Student: The target is an aspartyl protease from the TACK group: MGHVYASVKFANPRDIEEGRREKMVEERALVDTGATFTTVPRSLAKKLALPIMGKVTVRTASGEEALDQSYAYTEASGKSTVAPMLVSDKMDKTLLGVFTLEALGLTVDISTGKLKEAEILLL

The starting nanobody, numbered sequentially along its chain, is: QLQLVESGGGLVQAGGSLRLSCTASGSTGSMGWFRQGPGKEREFVAYIIVRTGTTYYADSVKGRFTISRDNAKNTLYLQMNSLKSEDTAVYYCAAYRGGPPPRLVWGKGTRVTVSS

This is the structural model for those sequences.
């Protein structure tokens, strides 16, 4: 129904490992809980010099598309990870996928339309 | 220093099955399998979120491969059924290690050869 957006920072993991946090790029990402992987525009992947790891065919609203695979440092809501992602030549918006959300320990707060920490289950 | 050790590769006839293992020396957040075939780039095969058990598969292996994890043994598995010649590759275990700094850590790989 409504769209959920989040502020997300991306970087080449090598830049973060080497202390170059100024190279991070902030994006307003559309949260897509129906998508496995975060997907970024090619322009962002090039700006960050992200590694390309081959291609995968995915099904999108406009049909099938072959996308490059990559990975990046990803930071949102005070959490961070290195997460896999796809690189699209056709999209001009970043989609934040389920794998990345779970790796960050975040979920969507439906009542506010924002990200929140996922519930910790103590068993 | 997180280390990943894969095993279980080998020669198998088309239509056959293999089970790969990857033992991690420490805690991980999510784990996955990648593979690199002859003359090809390394590609995604399957992932699992360790905490939740949620799994994801590349389309080329969906329905044939099953990723799973034994938390007590800190071991990731890939059950490969109905193998095809295009599944021939070196299979790599990968794990995300939360910071600082967060990294994608790779194992050395295990070779799978599928003969026709």
């Amino acid at each position: 129904m409504g769209h959920v957006y989040a502020s997300v920072k991306f970087a080449n993991p090598r830049d973060i490992e080497e202390g170059r946090r100024e190279k991070m790029v902030e994006e307003r990402a559309l949260v897509d809980t129906g998508a496995t992987f975060t997907t970024v525009p090619r322009s962002l992947a090039k700006k960050l010099a992200l590694p390309i790891m081959g291609k995968v065919t995915v099904r999108t609203a406009s049909g099938e598309e072959a996308l490059d695979q990559s990975y990046a440092y990803t930071e949102a809501s005070g959490k961070s990870t290195v997460a896999p992602m796809l690189v699209s030549d056709k999209m001009d918006k970043t989609l934040l996928g389920v794998f990345t959300l779970e790796a960050l320990g975040l979920t969507v707060d439906i009542s506010t339309g924002k990200l929140k920490e996922a519930e910790i289950l103590l068993l | 220093q997180l280390q990943l050790v894969e095993s279980g590769g080998g020669l198998v006839q088309a239509g056959g099955s293999l089970r790969l293992s990857c033992t991690a020396s420490g805690s991980t957040g999510s784990m996955g399998w990648f593979r690199q075939g002859p003359g090809k780039e390394r590609e995604f095969v399957a992932y699992i979120i360790v905490r939740t058990g949620t799994t994801y598969y590349a389309d080329s292996v969906k329905g044939r491969f099953t990723i799973s994890r034994d938390n007590a043994k800190n071991t990731l598995y890939l059950q490969m059924n109905s193998l095809k010649s295009e599944d021939t590759a070196v299979y790599y275990c990968a794990a995300y290690r939360g910071g600082p700094p967060p990294r994608l850590v790779w194992g050395k790989g295990t070779r799978v050869t599928v003969s026709s």

Tutor: All structures and binding changes here are computational predictions, not measurements.

Student: What would you expect Y47K to do to binding strength, if anything?

Tutor: Probably weaken it. The binder's Tyr47 lies against the target's Phe37, Pro84 and Phe99, and with lysine the nanobody cannot be placed reliably. A charge likely suits this greasy patch poorly.

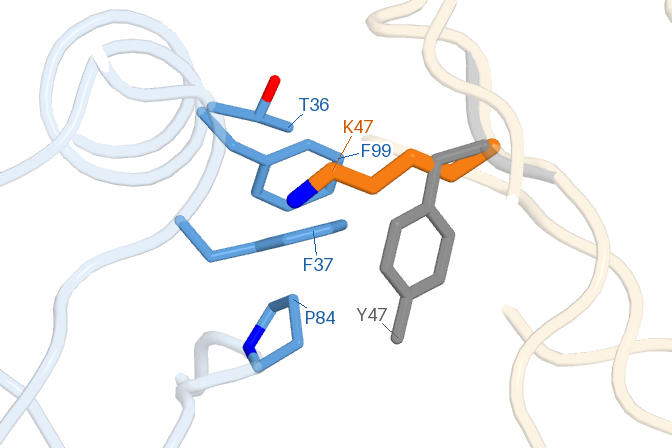
Y47K overlaid on the earlier pose, with the old side chain gray, the new one orange, and target Phe37, Pro84 and Phe99 blue. Here and below, any dashes link polar atoms that lie close in one sampled model; the description keeps to bonds found in a majority of the models.

Student: What if Y96L+P102A is applied to the starting design?

Tutor: Expect weaker binding. Binder Tyr96 contacts target Val82, Ala83, Pro84 and Phe99, while binder Pro102 meets target Tyr73 and Thr81. No convincing complex emerges after both rings are replaced, and either loss could be responsible.

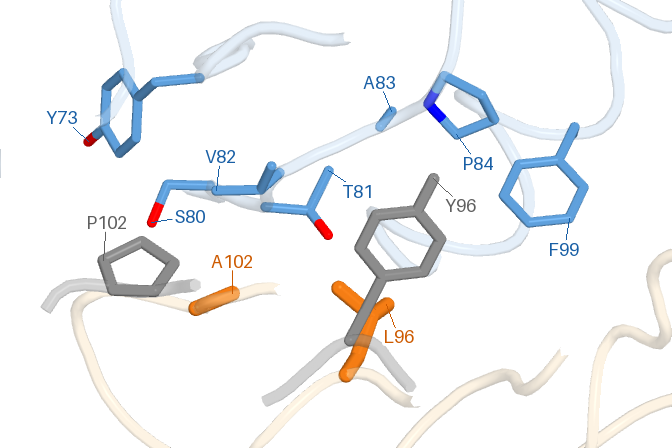
Y96L+P102A overlaid on the earlier pose, near target Tyr73, Val82, Pro84 and Phe99.

Student: Consider G29D. Does it raise, lower or preserve binding?

Tutor: It raises predicted binding, making this design the current lead. Neither glycine nor aspartate holds a steady contact here. Elsewhere, binder Ile49 gains target Ala103 and binder Trp106 gains target Tyr71, while binder Ser30 and Tyr47 lose some packing. These exchanges don't clearly explain the gain.

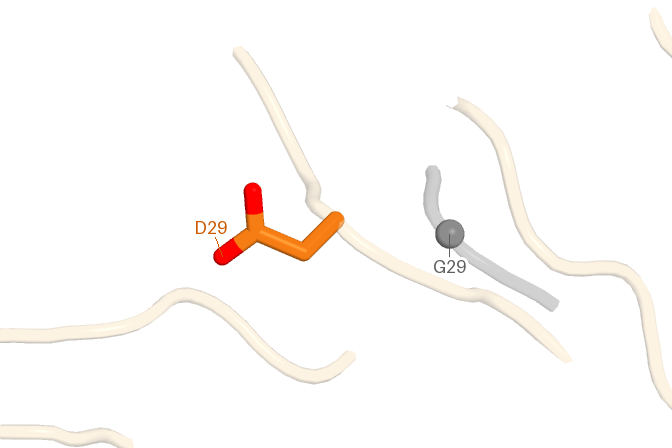
G29D, with no target residue close enough to be drawn.

Student: What should adding Y96N do to binding?

Tutor: Probably very little, so it isn't kept. In the current lead, binder Tyr96 hydrogen-bonds to target Ser80 and rests along Ser80 to Val82. Asparagine bonds to that valine's backbone instead, which may offset losing the ring.

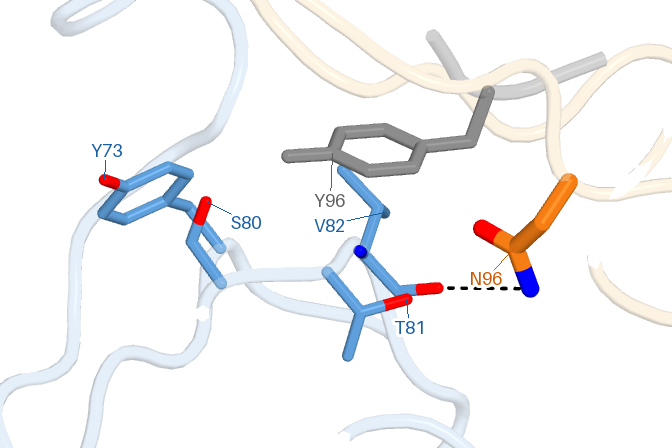
Y96N beside target Ser80, Thr81 and Val82.

Student: What would you expect with I49V+T52E?

Tutor: Much weaker binding, likely. Binder Ile49 leans on the target's helical Glu102 and Ala103, and binder Thr52 grazes that glutamate. The mutant has no dependable placement. Lost packing, repulsion between glutamates, or both could be the cause.

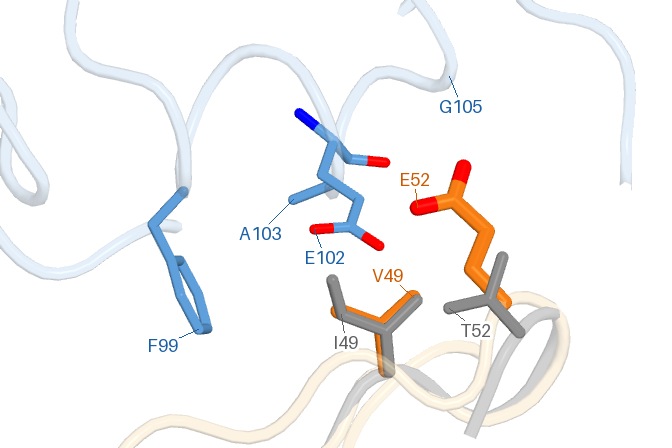
I49V+T52E overlaid on the earlier pose, near target Phe99, Glu102 and Ala103.

Student: Does I49K raise, lower or preserve binding?

Tutor: It lowers predicted binding sharply. Lysine might seem a partner for target Glu102, but the model finds no settled arrangement. The isoleucine's nonpolar packing against that helix seems more useful than an opposite charge.

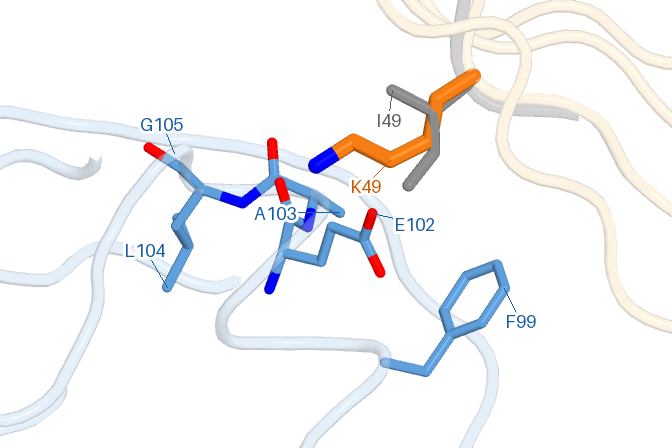
I49K overlaid on the earlier pose, beside target Phe99, Glu102 and Ala103.

Student: How would you expect R103Y to affect binding?

Tutor: It probably weakens it greatly. Binder Arg103 forms a salt bridge with Glu17 on a target helix. Neutral tyrosine cannot make that charge pair, which may be why this design's docking becomes uncertain.

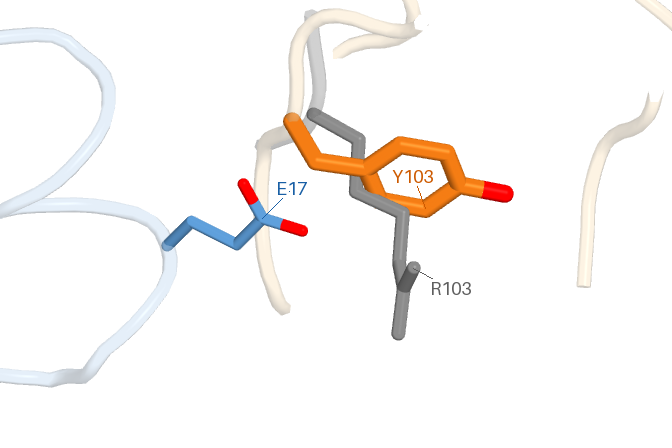
R103Y overlaid on the earlier pose, next to target Glu17.

Student: What if the binder carries R51V+P102L?

Tutor: Expect far weaker binding. Binder Arg51 hydrogen-bonds to the backbone of target Glu102 and touches target Ile120, while binder Pro102 nestles against target Ile16 and Tyr73. The mutant lacks a trustworthy pose. Valine's side chain cannot donate that bond and leucine lacks proline's rigidity, but their effects aren't separated.

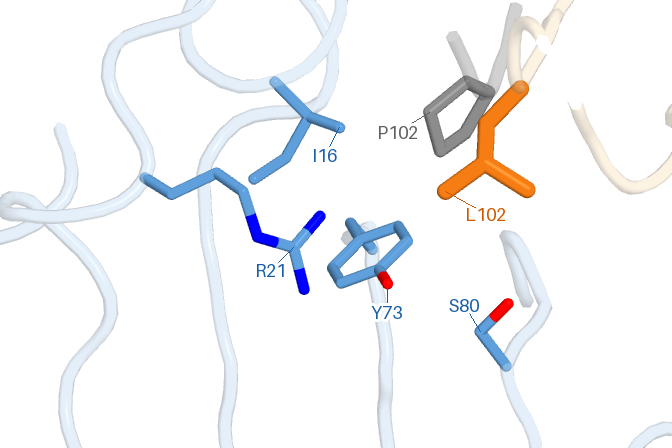
P102L among target Ile16, Arg21, Tyr73 and Ser80.

Student: Consider Y96F+P100D. Does binding rise, fall or hold?

Tutor: It rises greatly in the prediction, and this becomes the current lead. The pose shifts: binder Phe96, without the hydroxyl that can bond to target Ser80, settles on the target strand at Val82, Ala83 and Pro84, plausibly a good match for a nonpolar ring. Binder Asp29 now hydrogen-bonds to target Thr81, and binder Ser30 regains target Phe99. Binder position 100 has no steady contact before or after, though its mutation may still contribute.

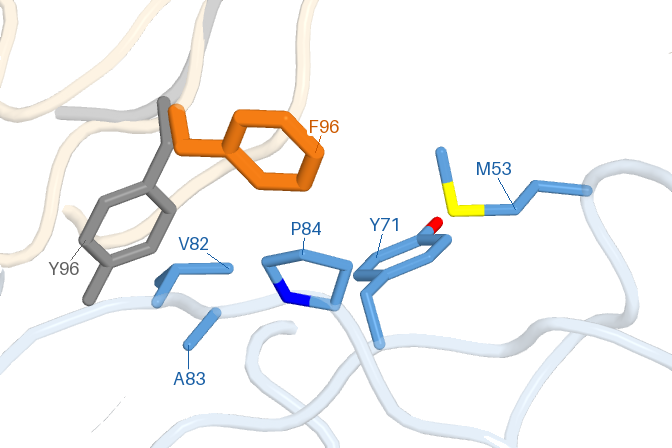
Y96F near target Val82, Ala83 and Pro84, with the old binder overlaid on the new pose.

Student: What might Y47P+R103L do to binding strength?

Tutor: Probably weaken it. Proline keeps the tyrosine's contacts with target Phe37 and Phe99 but loses target Pro84 and a hydrogen bond to target Gln69. Leucine gives up the salt bridge to target Glu17 and only brushes target Val82. Proline may also strain the nanobody's strand, though neither mutation is isolated.

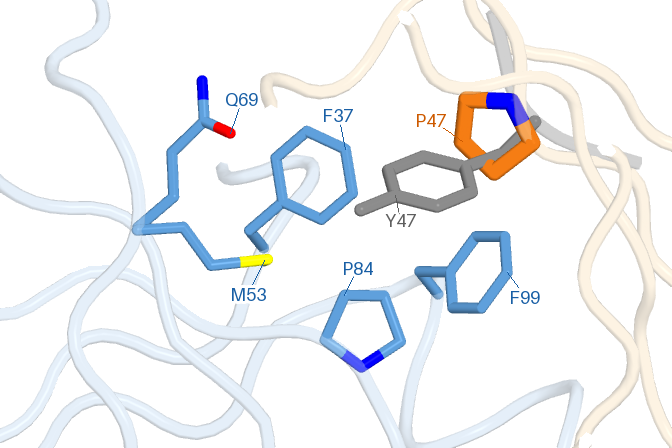
Y47P facing target Phe37, Gln69, Pro84 and Phe99.

Student: What would you expect from P102G?

Tutor: Much weaker binding, probably. Binder Pro102 fits among target Pro13, Ile16, Glu17 and Tyr73, whereas glycine only skims the surface. The ring likely both fills this hollow and stiffens the binder's loop.

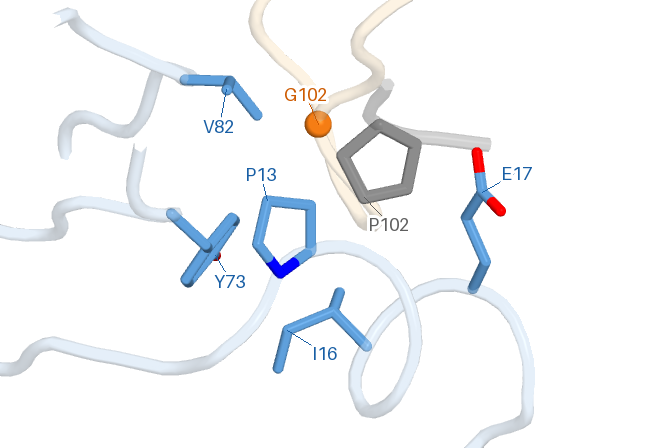
P102G among target Pro13, Ile16, Glu17 and Tyr73.

Student: Take D29G+R97N. Does it raise, lower or preserve binding?

Tutor: It lowers modelled binding. Glycine loses the hydrogen bond from binder Asp29 to target Thr81. Binder Asn97, replacing an arginine that hardly reaches target Val82, bonds to that threonine instead, apparently without making up the difference.

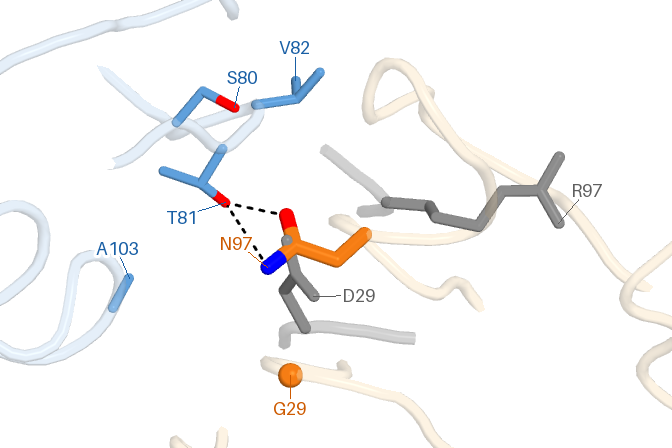
D29G+R97N with target Ser80, Thr81, Val82 and Ala103.

Student: What is S30R likely to do to binding?

Tutor: Weaken it severely, by the prediction. Binder Ser30 sits against target Phe99. Arginine meets target Ala103 instead, the pose shifts, and the bond to target Thr81 disappears. There may be too little room for a long side chain.

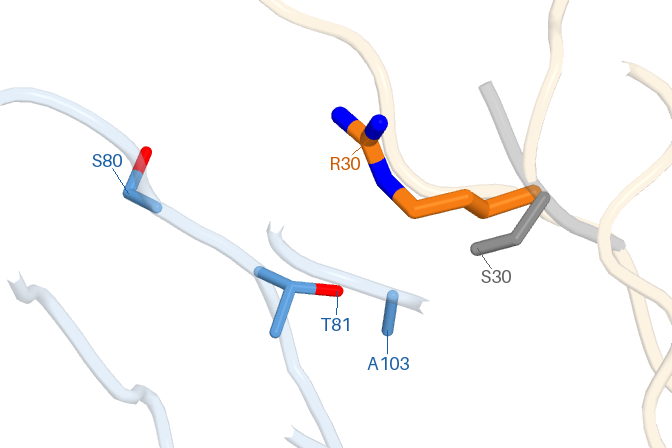
S30R near target Thr81 and Ala103, with the old binder overlaid on the new pose.

Student: And if T52H is applied?

Tutor: Expect a large loss of binding. Binder Thr52 hydrogen-bonds to target Glu102 in the current lead, and with histidine no reliable complex is found. The larger ring may not fit the same geometry.

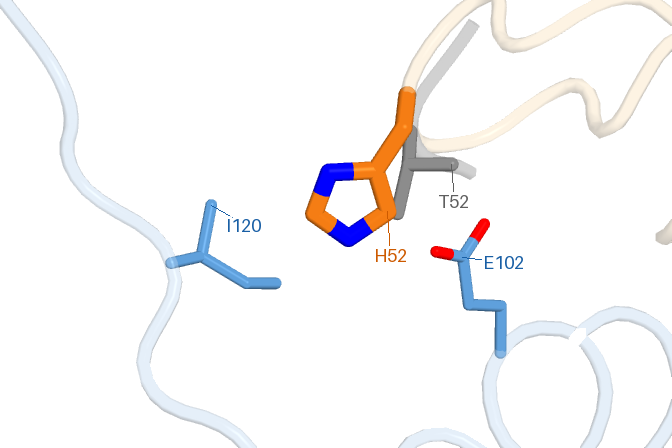
T52H beside target Glu102 and Ile120.

Student: Consider D29L+R103K. Is binding raised, lowered or preserved?

Tutor: Greatly lowered, the model predicts. Leucine loses the hydrogen bond to target Thr81. Lysine stays positive and touches target Glu17, but lacks arginine's salt bridge. Contacts with target Gln69, Phe99 and Ala103 are lost elsewhere too, so no single cause stands out.

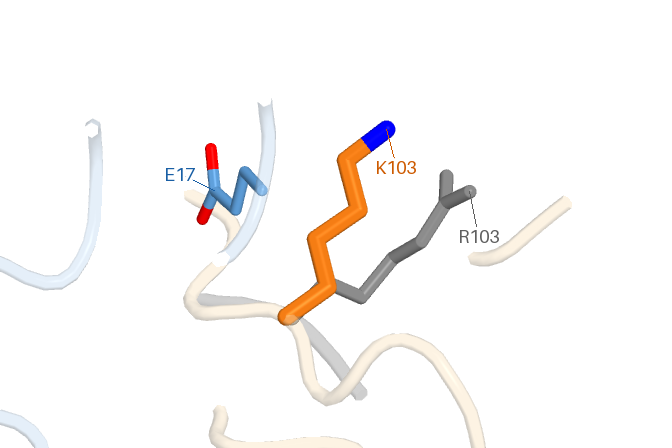
R103K near target Glu17, with the old binder overlaid on the new pose.

Student: What would you expect Y47V+R97V to do to binding?

Tutor: Probably strengthen it, so this becomes the current lead. Binder Val47 keeps target Phe37 and Phe99 while giving up Pro84 and the Gln69 bond, suggesting that a smaller hydrophobic residue suffices. Binder Val97, like the arginine, just grazes target Val82. Binder Arg51 regains its bond to the backbone of target Glu102, although the salt bridge to target Glu17 goes. The contacts don't settle which mutation helps.

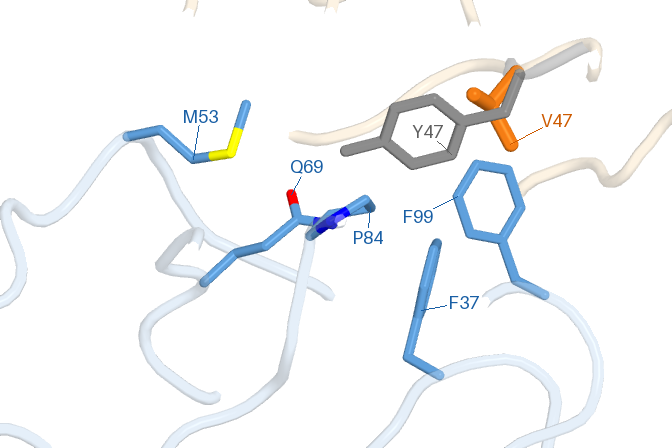
Y47V facing target Phe37, Gln69, Pro84 and Phe99.

Student: What would you expect on adding I49L+F96L?

Tutor: Far weaker binding, likely. Binder Ile49 covers target Phe99, Glu102 and Ala103, and binder Phe96 covers target Met53 and Val82 to Pro84. With both leucines, the placement is unresolved. Since leucine is also hydrophobic, shape probably matters at one or both sites.

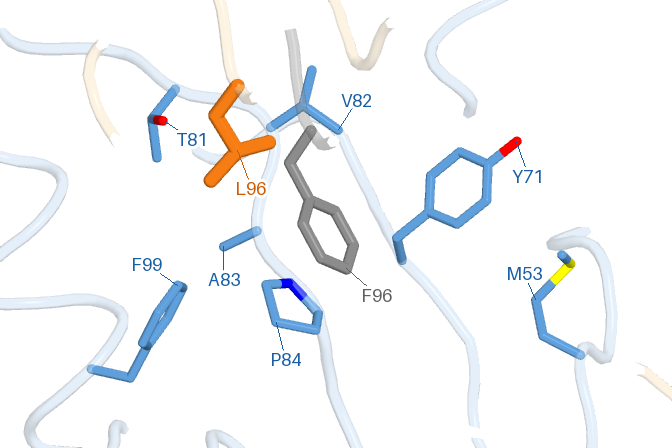
F96L near target Met53, Val82, Ala83 and Pro84.

Student: Which design comes out best overall?

Tutor: G29D+Y47V+Y96F+R97V+P100D, predicted to bind far more strongly than the start: QLQLVESGGGLVQAGGSLRLSCTASGSTDSMGWFRQGPGKEREFVAVIIVRTGTTYYADSVKGRFTISRDNAKNTLYLQMNSLKSEDTAVYYCAAFVGGDPPRLVWGKGTRVTVSS

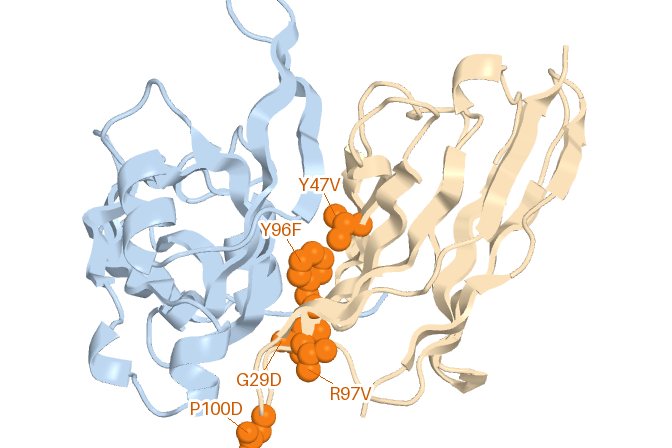
The final complex, with the target pale blue, the binder pale orange, and side chains differing from the start as orange spheres.

Student: What does this target want from a binder?

Tutor: The predictions favor well-fitted hydrophobic packing. Binder Val47 and Ile49 cover the target's Phe37, Phe99 and Ala103, binder Phe96 lies along the target's Val82 to Pro84, and binder Pro102 tucks against target Ile16 and Tyr73. Position 96 has some latitude, since asparagine roughly matches tyrosine there.

Around that core they favor hydrogen bonds, from binder Asp29 to target Thr81 and from binder Arg51 and Thr54 to target Glu102, with small residues at binder positions 30 and 52. Every design replacing binder Arg103 fares worse, although its salt bridge is absent from the final complex.

On the binder, they disfavor lysine at 47 or 49, arginine at 30, histidine at 52 and glycine at 102. Leucine at 96 is also suspect, though it appears only alongside other mutations.